Client: What is the target, and which part of it is in play?

Consultant: It is GDP-mannose 4,6-dehydratase from a Chloroflexota bacterium, and the sequence used may be only part of the enzyme. The site spans a helix, neighbouring strands and loops, and both ends of the chain.

Client: The target sequence is: MTEKFLVTGGAGFTGSHLCEKLVHNGHHVVAIDDLSTGRLENIQHLRPLPNFQFVRETITNLQVLDHLTSEADIVVHR

The starting binder, a nanobody numbered sequentially along its chain, is: QVQLVESGGGLVQAGGSLRLSCAASGISVSILVVAWYRQDPGKQRALVARIYTDGSTRYDDSVKGRFTISRDNAKNTVHLQMNSLKPEDTAVYYCNAVDEDTVDFYWGQGTQVTVSS

Predicted structure:
């Protein structure tokens, strides 16, 4: 059974490990991170996968955040 | 150990109502994202309704206005009120819960709903 996750802070240390767990369990994952403290290298291995998407954006951009949230089944904040 | 137990299924005539219950043990429903899924023979489980920890809800378009998902923290139970039932609502209904912190998924064993014309 496949769910769609939105992971805020998904390029951070803990967020990227969560993204990895979810992707390997067969879920669709959208990670949002503005890379201010997150690092692209933490998710580089996930970016080629068809069930992973990275959005470089701040969570203070409420238009983008609201859109991504509306498409997600579950939102996890990290 | 976490368990989810569904009840309330059965046979009902079209236009009737059923109330499904999902009783949780080993964990509080207040911290779970809880959903009802249905399964038709040979198909994957499909979302019917979901209730989030903040109380917000989502419904499949085919059940909007007819089904209501609700949470009763005192009884540690989630319900699906099914009104105006149609023969196409016939399926096995499963309770699903997700712990937002651990991202562990829990499933019940299912309850049969059969709607006769």
């Amino acid at each position: 059974m496949t769910e769609k996750f939105l992971v805020t802070g998904g390029a951070g240390f803990t967020g990227s490990h969560l993204c990895e767990k979810l992707v390997h369990n067969g879920h669709h994952v959208v990670a949002i991170d503005d890379l201010s403290t997150g690092r692209l290298e933490n998710i580089q291995h996930l970016r080629p996968l068809p069930n992973f998407q990275f959005v470089r954006e701040t969570i203070t951009n409420l238009q983008v955040l609201d859109h991504l949230t509306s498409e997600a089944d579950i939102v996890v904040h990290r | 150990q976490v368990q989810l137990v569904e009840s309330g299924g059965g046979l009902v005539q079209a236009g009737g109502s059923l109330r499904l219950s999902c009783a949780a043990s080993g964990i509080s429903v207040s911290i779970l994202v809880v959903a009802w899924y249905r399964q038709d023979p040979g198909k994957q489980r499909a979302l019917v309704a979901r209730i989030y920890t903040d109380g917000s809800t989502r419904y499949d378009d085919s059940v909007k206005g007819r089904f209501t998902i609700s949470r009763d923290n005192a009884k540690n139970t989630v319900h699906l009120q099914m009104n105006s039932l149609k023969p196409e609502d016939t399926a096995v209904y499963y309770c699903n819960a997700v712990d937002e912190d651990t991202v562990d998924f829990y499933w019940g064993q299912g309850t049969q709903v059969t709607v006769s014309s």

What do we know about how they meet?

Consultant: Every structure and outcome here is computed, not measured. The starting nanobody has no reliable predicted position on the target. It is our first baseline, meaning the best design so far, against which each variant is judged.

Client: What does R58S, in the binder's CDR2, do?

Consultant: It is expected to reduce affinity. A long, positive side chain becomes a short, neutral one, but neither version docks convincingly, so no lost contact can be blamed.

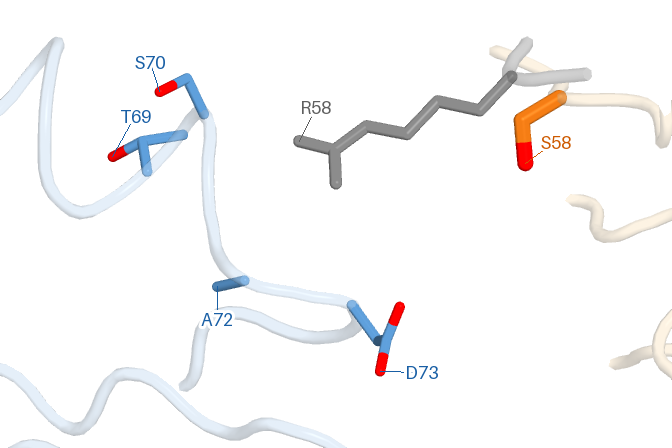
R58S near target T69, S70, A72 and D73, with the old side chain gray, the new one orange and target residues blue. Only one of the repeated predictions is pictured each time, with dashes for its possible hydrogen bonds; the description keeps to bonds found in a majority of the models.

Client: And Y52P, in the same loop?

Consultant: That variant also comes out behind in the prediction. Proline removes an aromatic ring and constrains the backbone, though with both placements uncertain, the cause stays open.

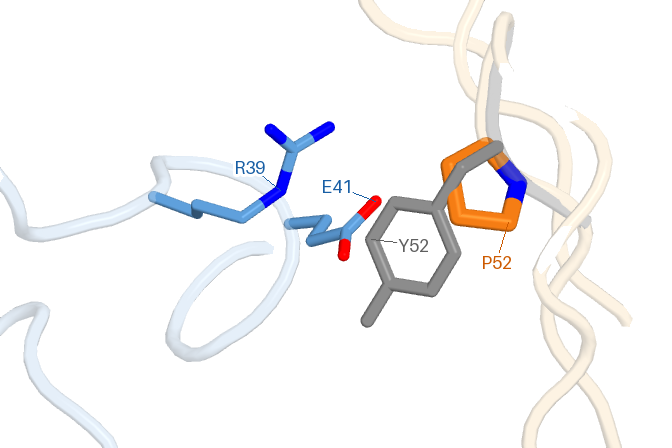
Y52P near target R39 and E41, with the old binder laid onto the new pose.

Client: What about N96D, at the base of CDR3?

Consultant: It is a poorer predicted binder. The swap adds a negative charge with little change in shape, and there is still no dependable interface to interpret. The starting design remains the baseline.

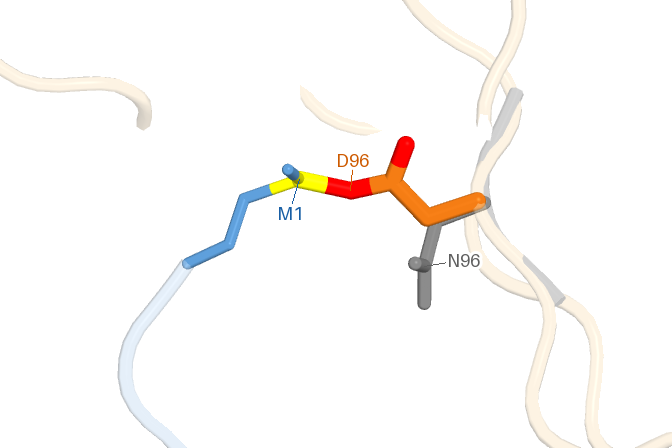
N96D near target M1, with the old binder laid onto the new pose.

Client: How does F105M, further along CDR3, fare?

Consultant: It is expected to enhance affinity greatly. The nanobody now settles into a defined position, with M105 resting against the target's H27. Methionine is greasy like phenylalanine but slimmer and more flexible, so it may fit where a rigid ring cannot. This variant becomes the baseline.

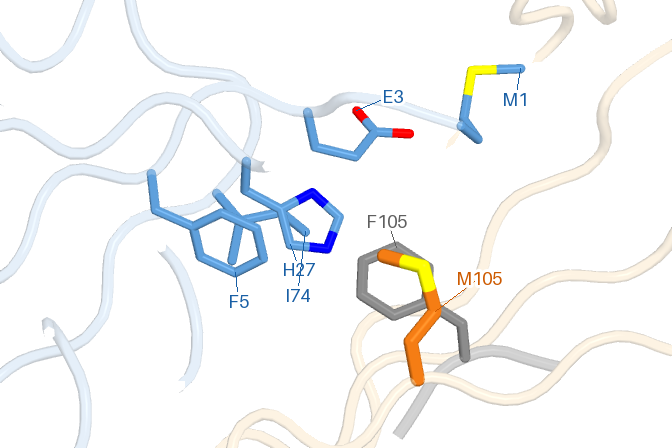
F105M with target M1, E3, F5, H27 and I74.

Client: With that in place, what does D101N in CDR3 do?

Consultant: It is predicted to bind better. Either residue hydrogen-bonds to the target's R78 through its own backbone, so that contact does not explain the gain. Elsewhere, the binder's R50 picks up a hydrogen bond to the backbone of target D73. Shedding a charge while staying polar may help the loop settle. The baseline is now F105M/D101N.

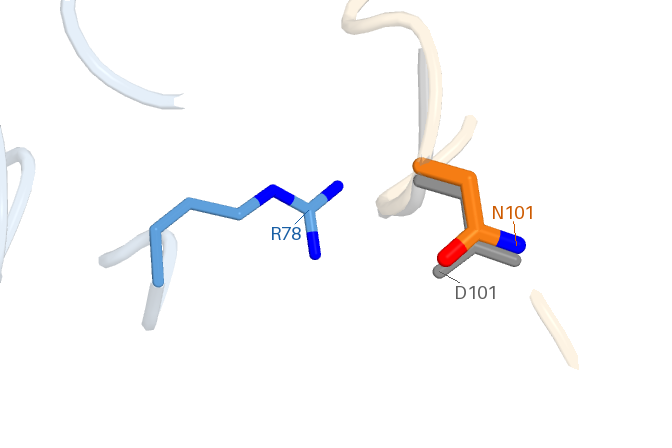
D101N beside target R78.

Client: What happens with M105Y?

Consultant: It comes out behind in the prediction. In the baseline, M105 lies against target E3 and H27. Tyrosine keeps those, reaches M1 and F5, and hydrogen-bonds to E3. However, the binder's R45 loses its hold on M1, its V98 leaves F5, and its E100 loses a backbone hydrogen bond to R78. The ring seems to gain contacts at its neighbours' expense, which fits phenylalanine's poor showing here. Methionine stays.

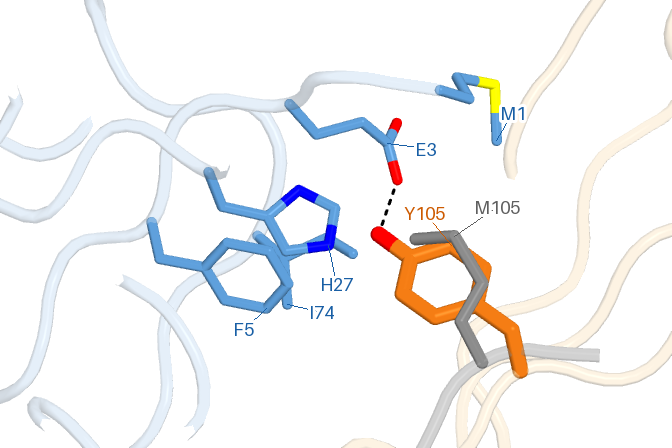
M105Y with target M1, E3, F5, H27 and I74.

Client: How about Y52R?

Consultant: It is a much poorer predicted binder. The baseline's Y52 hydrogen-bonds to the backbone of target D73, and with arginine the whole placement becomes uncertain. Arginine can donate hydrogen bonds too, but its flexible chain may not hold a donor in place as a ring does.

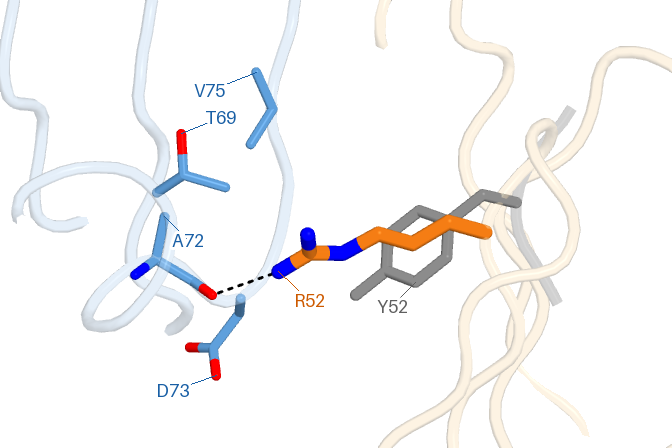
Y52R with target T69, A72, D73 and V75.

Client: And R58G?

Consultant: The prediction puts it far behind. R58 reaches the backbone of target A72 with a hydrogen bond. Glycine has no side chain to offer, and the nanobody no longer docks reliably. Like the earlier serine, it probably lacks the reach and charge that suit this spot.

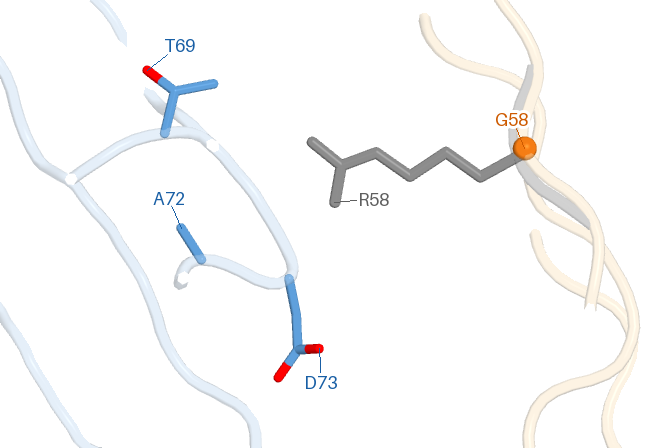
R58G near target T69, A72 and D73, with the variant laid onto the earlier design's pose.

Client: What does R50H, also in CDR2, do?

Consultant: It is expected to reduce affinity sharply. R50 forms a salt bridge with target E3 as well as its hydrogen bond to the D73 backbone. Histidine is shorter and mostly uncharged, so it is unlikely to do either job, and the variant has no trustworthy position on the target.

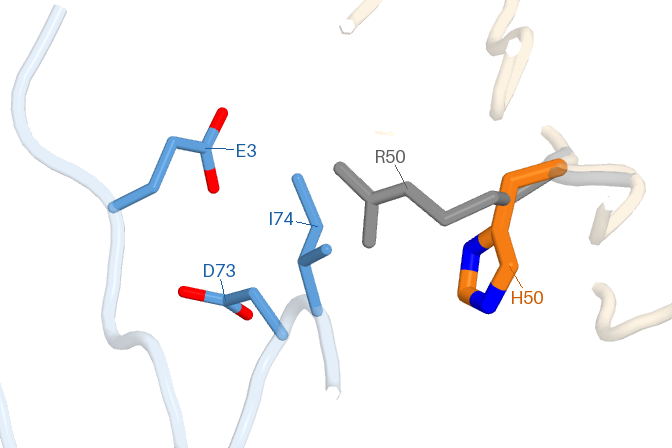
R50H near target E3, D73 and I74, with the variant laid onto the earlier design's pose.

Client: Back in CDR3, what about D104L?

Consultant: It is predicted to bind far worse. D104 makes a salt bridge with K21 on the target's helix. Leucine is similar in size but cannot pair with a charge, and the docking turns uncertain, suggesting that this pairing helps anchor the loop.

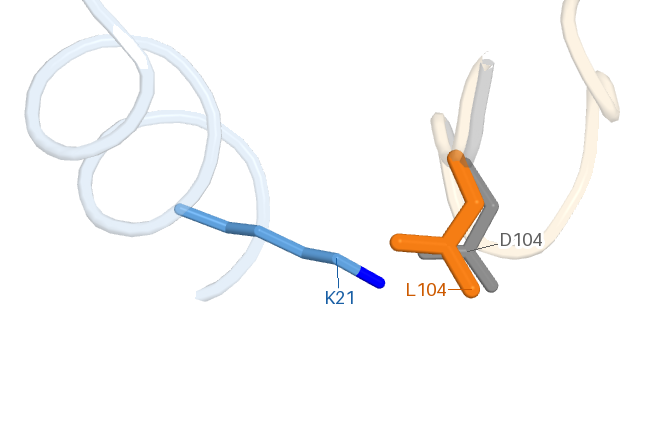
D104L near target K21, with the variant laid onto the earlier design's pose.

Client: How does Y52E compare with the baseline?

Consultant: It comes out far behind in the prediction, with no settled placement. Glutamate ordinarily cannot donate a hydrogen bond as tyrosine's hydroxyl can, and it brings a negative charge near the target's acidic D73. Since arginine also fares badly, charge alone is unlikely to be the explanation.

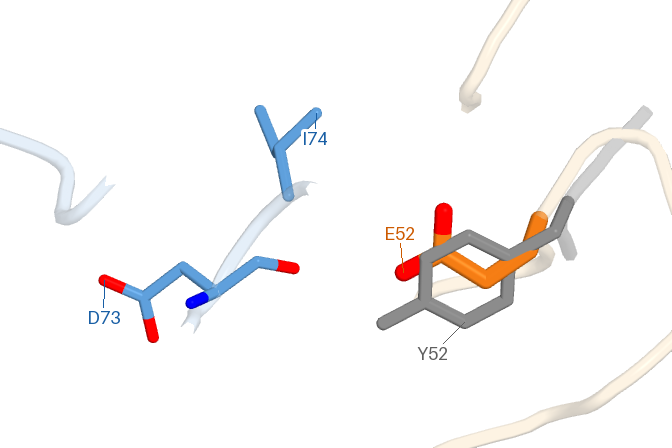
Y52E with target D73 and I74.

Client: And N101V?

Consultant: It is a poorer predicted binder. The backbone hydrogen bond to target R78 survives, but the bond from the binder's R50 to the D73 backbone disappears. So being uncharged is not enough at this position. Valine's branched, nonpolar side chain may suit the loop less well than asparagine, though the local contacts do not show why.

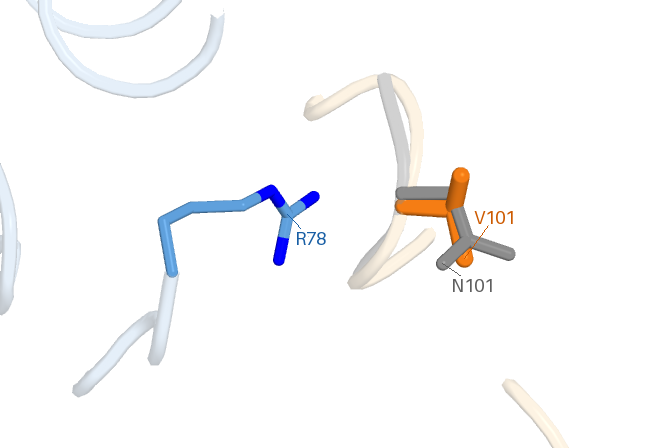
N101V beside target R78.

Client: What comes of V98Y, in the same loop?

Consultant: It is expected to reduce affinity a great deal. V98 nestles against target F5 and I74, a hydrophobic patch on the strands. With tyrosine, no clear binding position emerges, plausibly because the space fits a small side chain and a large ring forces the surfaces apart.

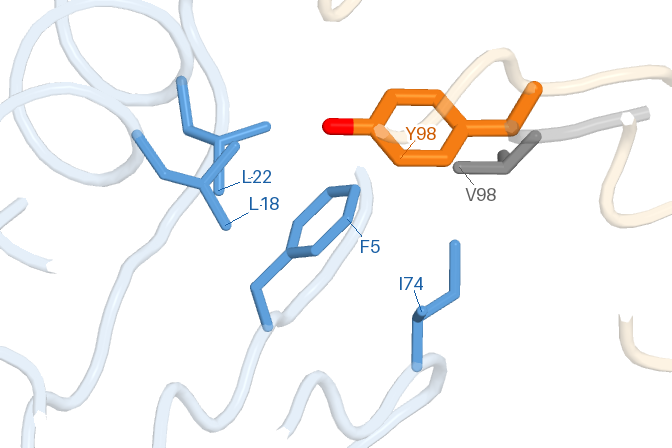
V98Y with target F5, L18, L22 and I74.

Client: What about Y52L?

Consultant: It is predicted to bind much worse. Leucine keeps some hydrophobic bulk but has neither the flat ring nor the hydroxyl for bonding to the target's D73 backbone, and the placement again becomes unreliable. Greasiness alone does not appear to replace tyrosine.

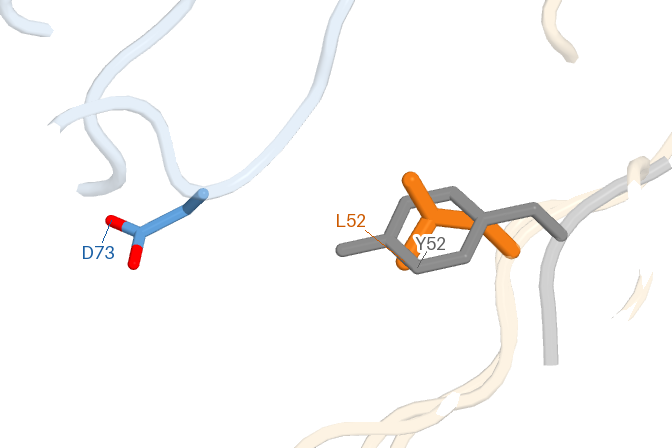
Y52L beside target D73.

Client: And R58K?

Consultant: It comes out about level in the prediction. Lysine only grazes target A72, where arginine makes a hydrogen bond, and the binder's R50 loses its bond to the D73 backbone. That these losses cost so little suggests a long, positive side chain at 58 matters more than the exact bond. With no gain, the baseline keeps arginine.

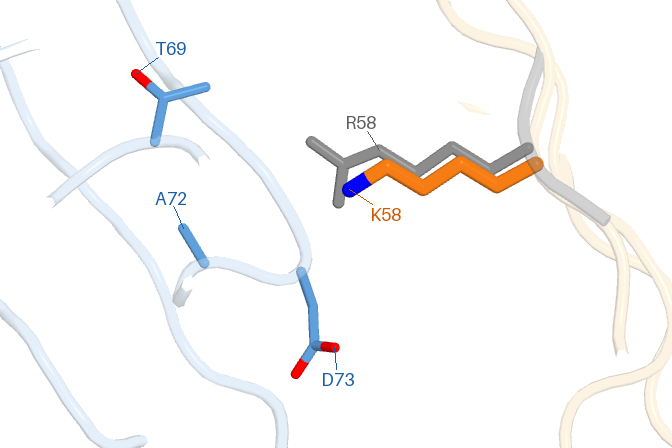
R58K with target T69, A72 and D73.

Client: How does R58W do?

Consultant: It is a poorer predicted binder. Tryptophan gives up the bond to target A72 and finds no lasting contact of its own. The binder also loses the hydrogen bonds from its R50 to the D73 backbone and from its E100 backbone to R78. Bulk seems no substitute for a flexible, charged side chain.

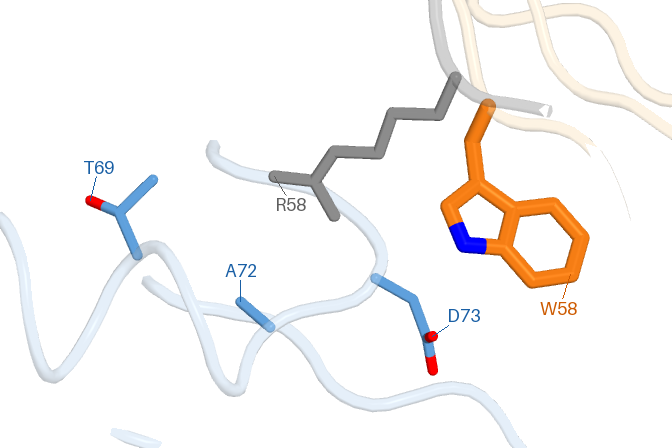
R58W with target T69, A72 and D73.

Client: What does Y52T do?

Consultant: The prediction places it far behind, without a dependable docked position. Threonine has a hydroxyl, but probably holds it too close to the binder's own backbone to reach target D73. Taken together, the swaps at 52 suggest that tyrosine's ring, reach and hydroxyl work as a package.

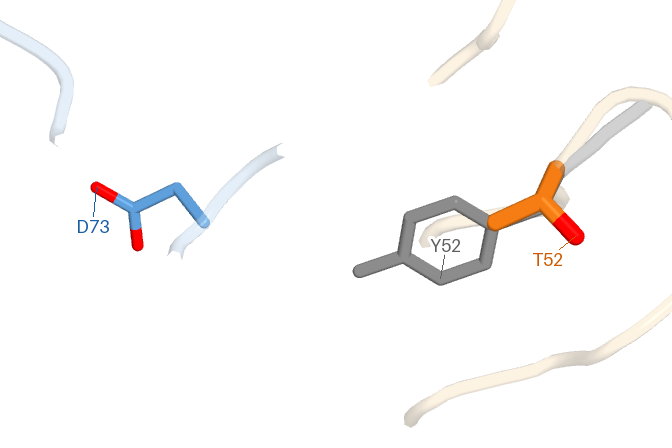
Y52T near target D73, with the variant laid onto the earlier design's pose.

Client: And E100L, in CDR3?

Consultant: It is expected to enhance affinity greatly. The backbone hydrogen bond to target R78 persists, while the binder's R50 loses its bond to the D73 backbone, so the contacts do not account for the gain. One possibility is that leucine is easier than a charged glutamate to shield from water beside the target's hydrophobic strand, I74 to V76. This variant becomes the baseline.

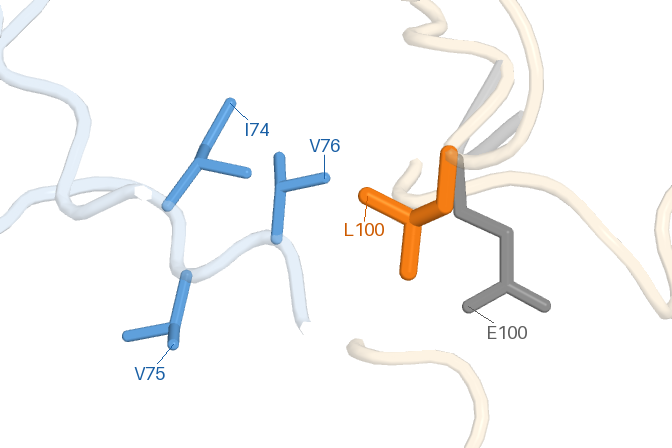
E100L with target I74, V75 and V76.

Client: Which design is best overall?

Consultant: It is E100L/D101N/F105M, with all its swaps in CDR3. It is predicted to bind far better than the starting nanobody, and its modelled interface is well defined.

Its sequence is: QVQLVESGGGLVQAGGSLRLSCAASGISVSILVVAWYRQDPGKQRALVARIYTDGSTRYDDSVKGRFTISRDNAKNTVHLQMNSLKPEDTAVYYCNAVDLNTVDMYWGQGTQVTVSS

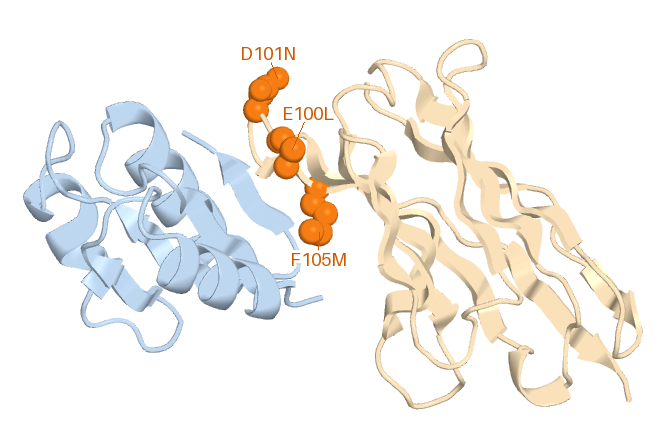
The whole final complex, with the target pale blue, the binder pale orange and side chains that differ from the start as orange spheres.

Client: So what does this target want from a binder?

Consultant: The predictions favor a CDR3 that covers its hydrophobic surface with modestly sized side chains. The binder's V98 sits on target F5 and I74, its V103 on L18, K21, L22 and V76, and its flexible M105 on H27. Leucine is preferred to glutamate at 100, and asparagine to aspartate or valine at 101. Both positions bond to target R78 through their backbones, as the binder's T102 does to K21.

Around that core, the predictions favor matched charges, with binder D104 against target K21 and binder R50 against target E3. CDR2 also does best with tyrosine at 52, bonding to the D73 backbone, and arginine or lysine at 58, near A72. The binder's V33 touches target I74, and its framework residues Y37, R45 and W107 gather around target M1, with Y37 also bonding to E3. Those positions, like 102 and 103, are not varied here, so their preferences are unknown.

The predictions argue against aromatic rings at 98 or 105, giving up either salt bridge, replacing Y52, or putting a small or uncharged residue at 58. They also caution against chasing contacts for their own sake, since a side chain that touches more of the target can still unseat its neighbours.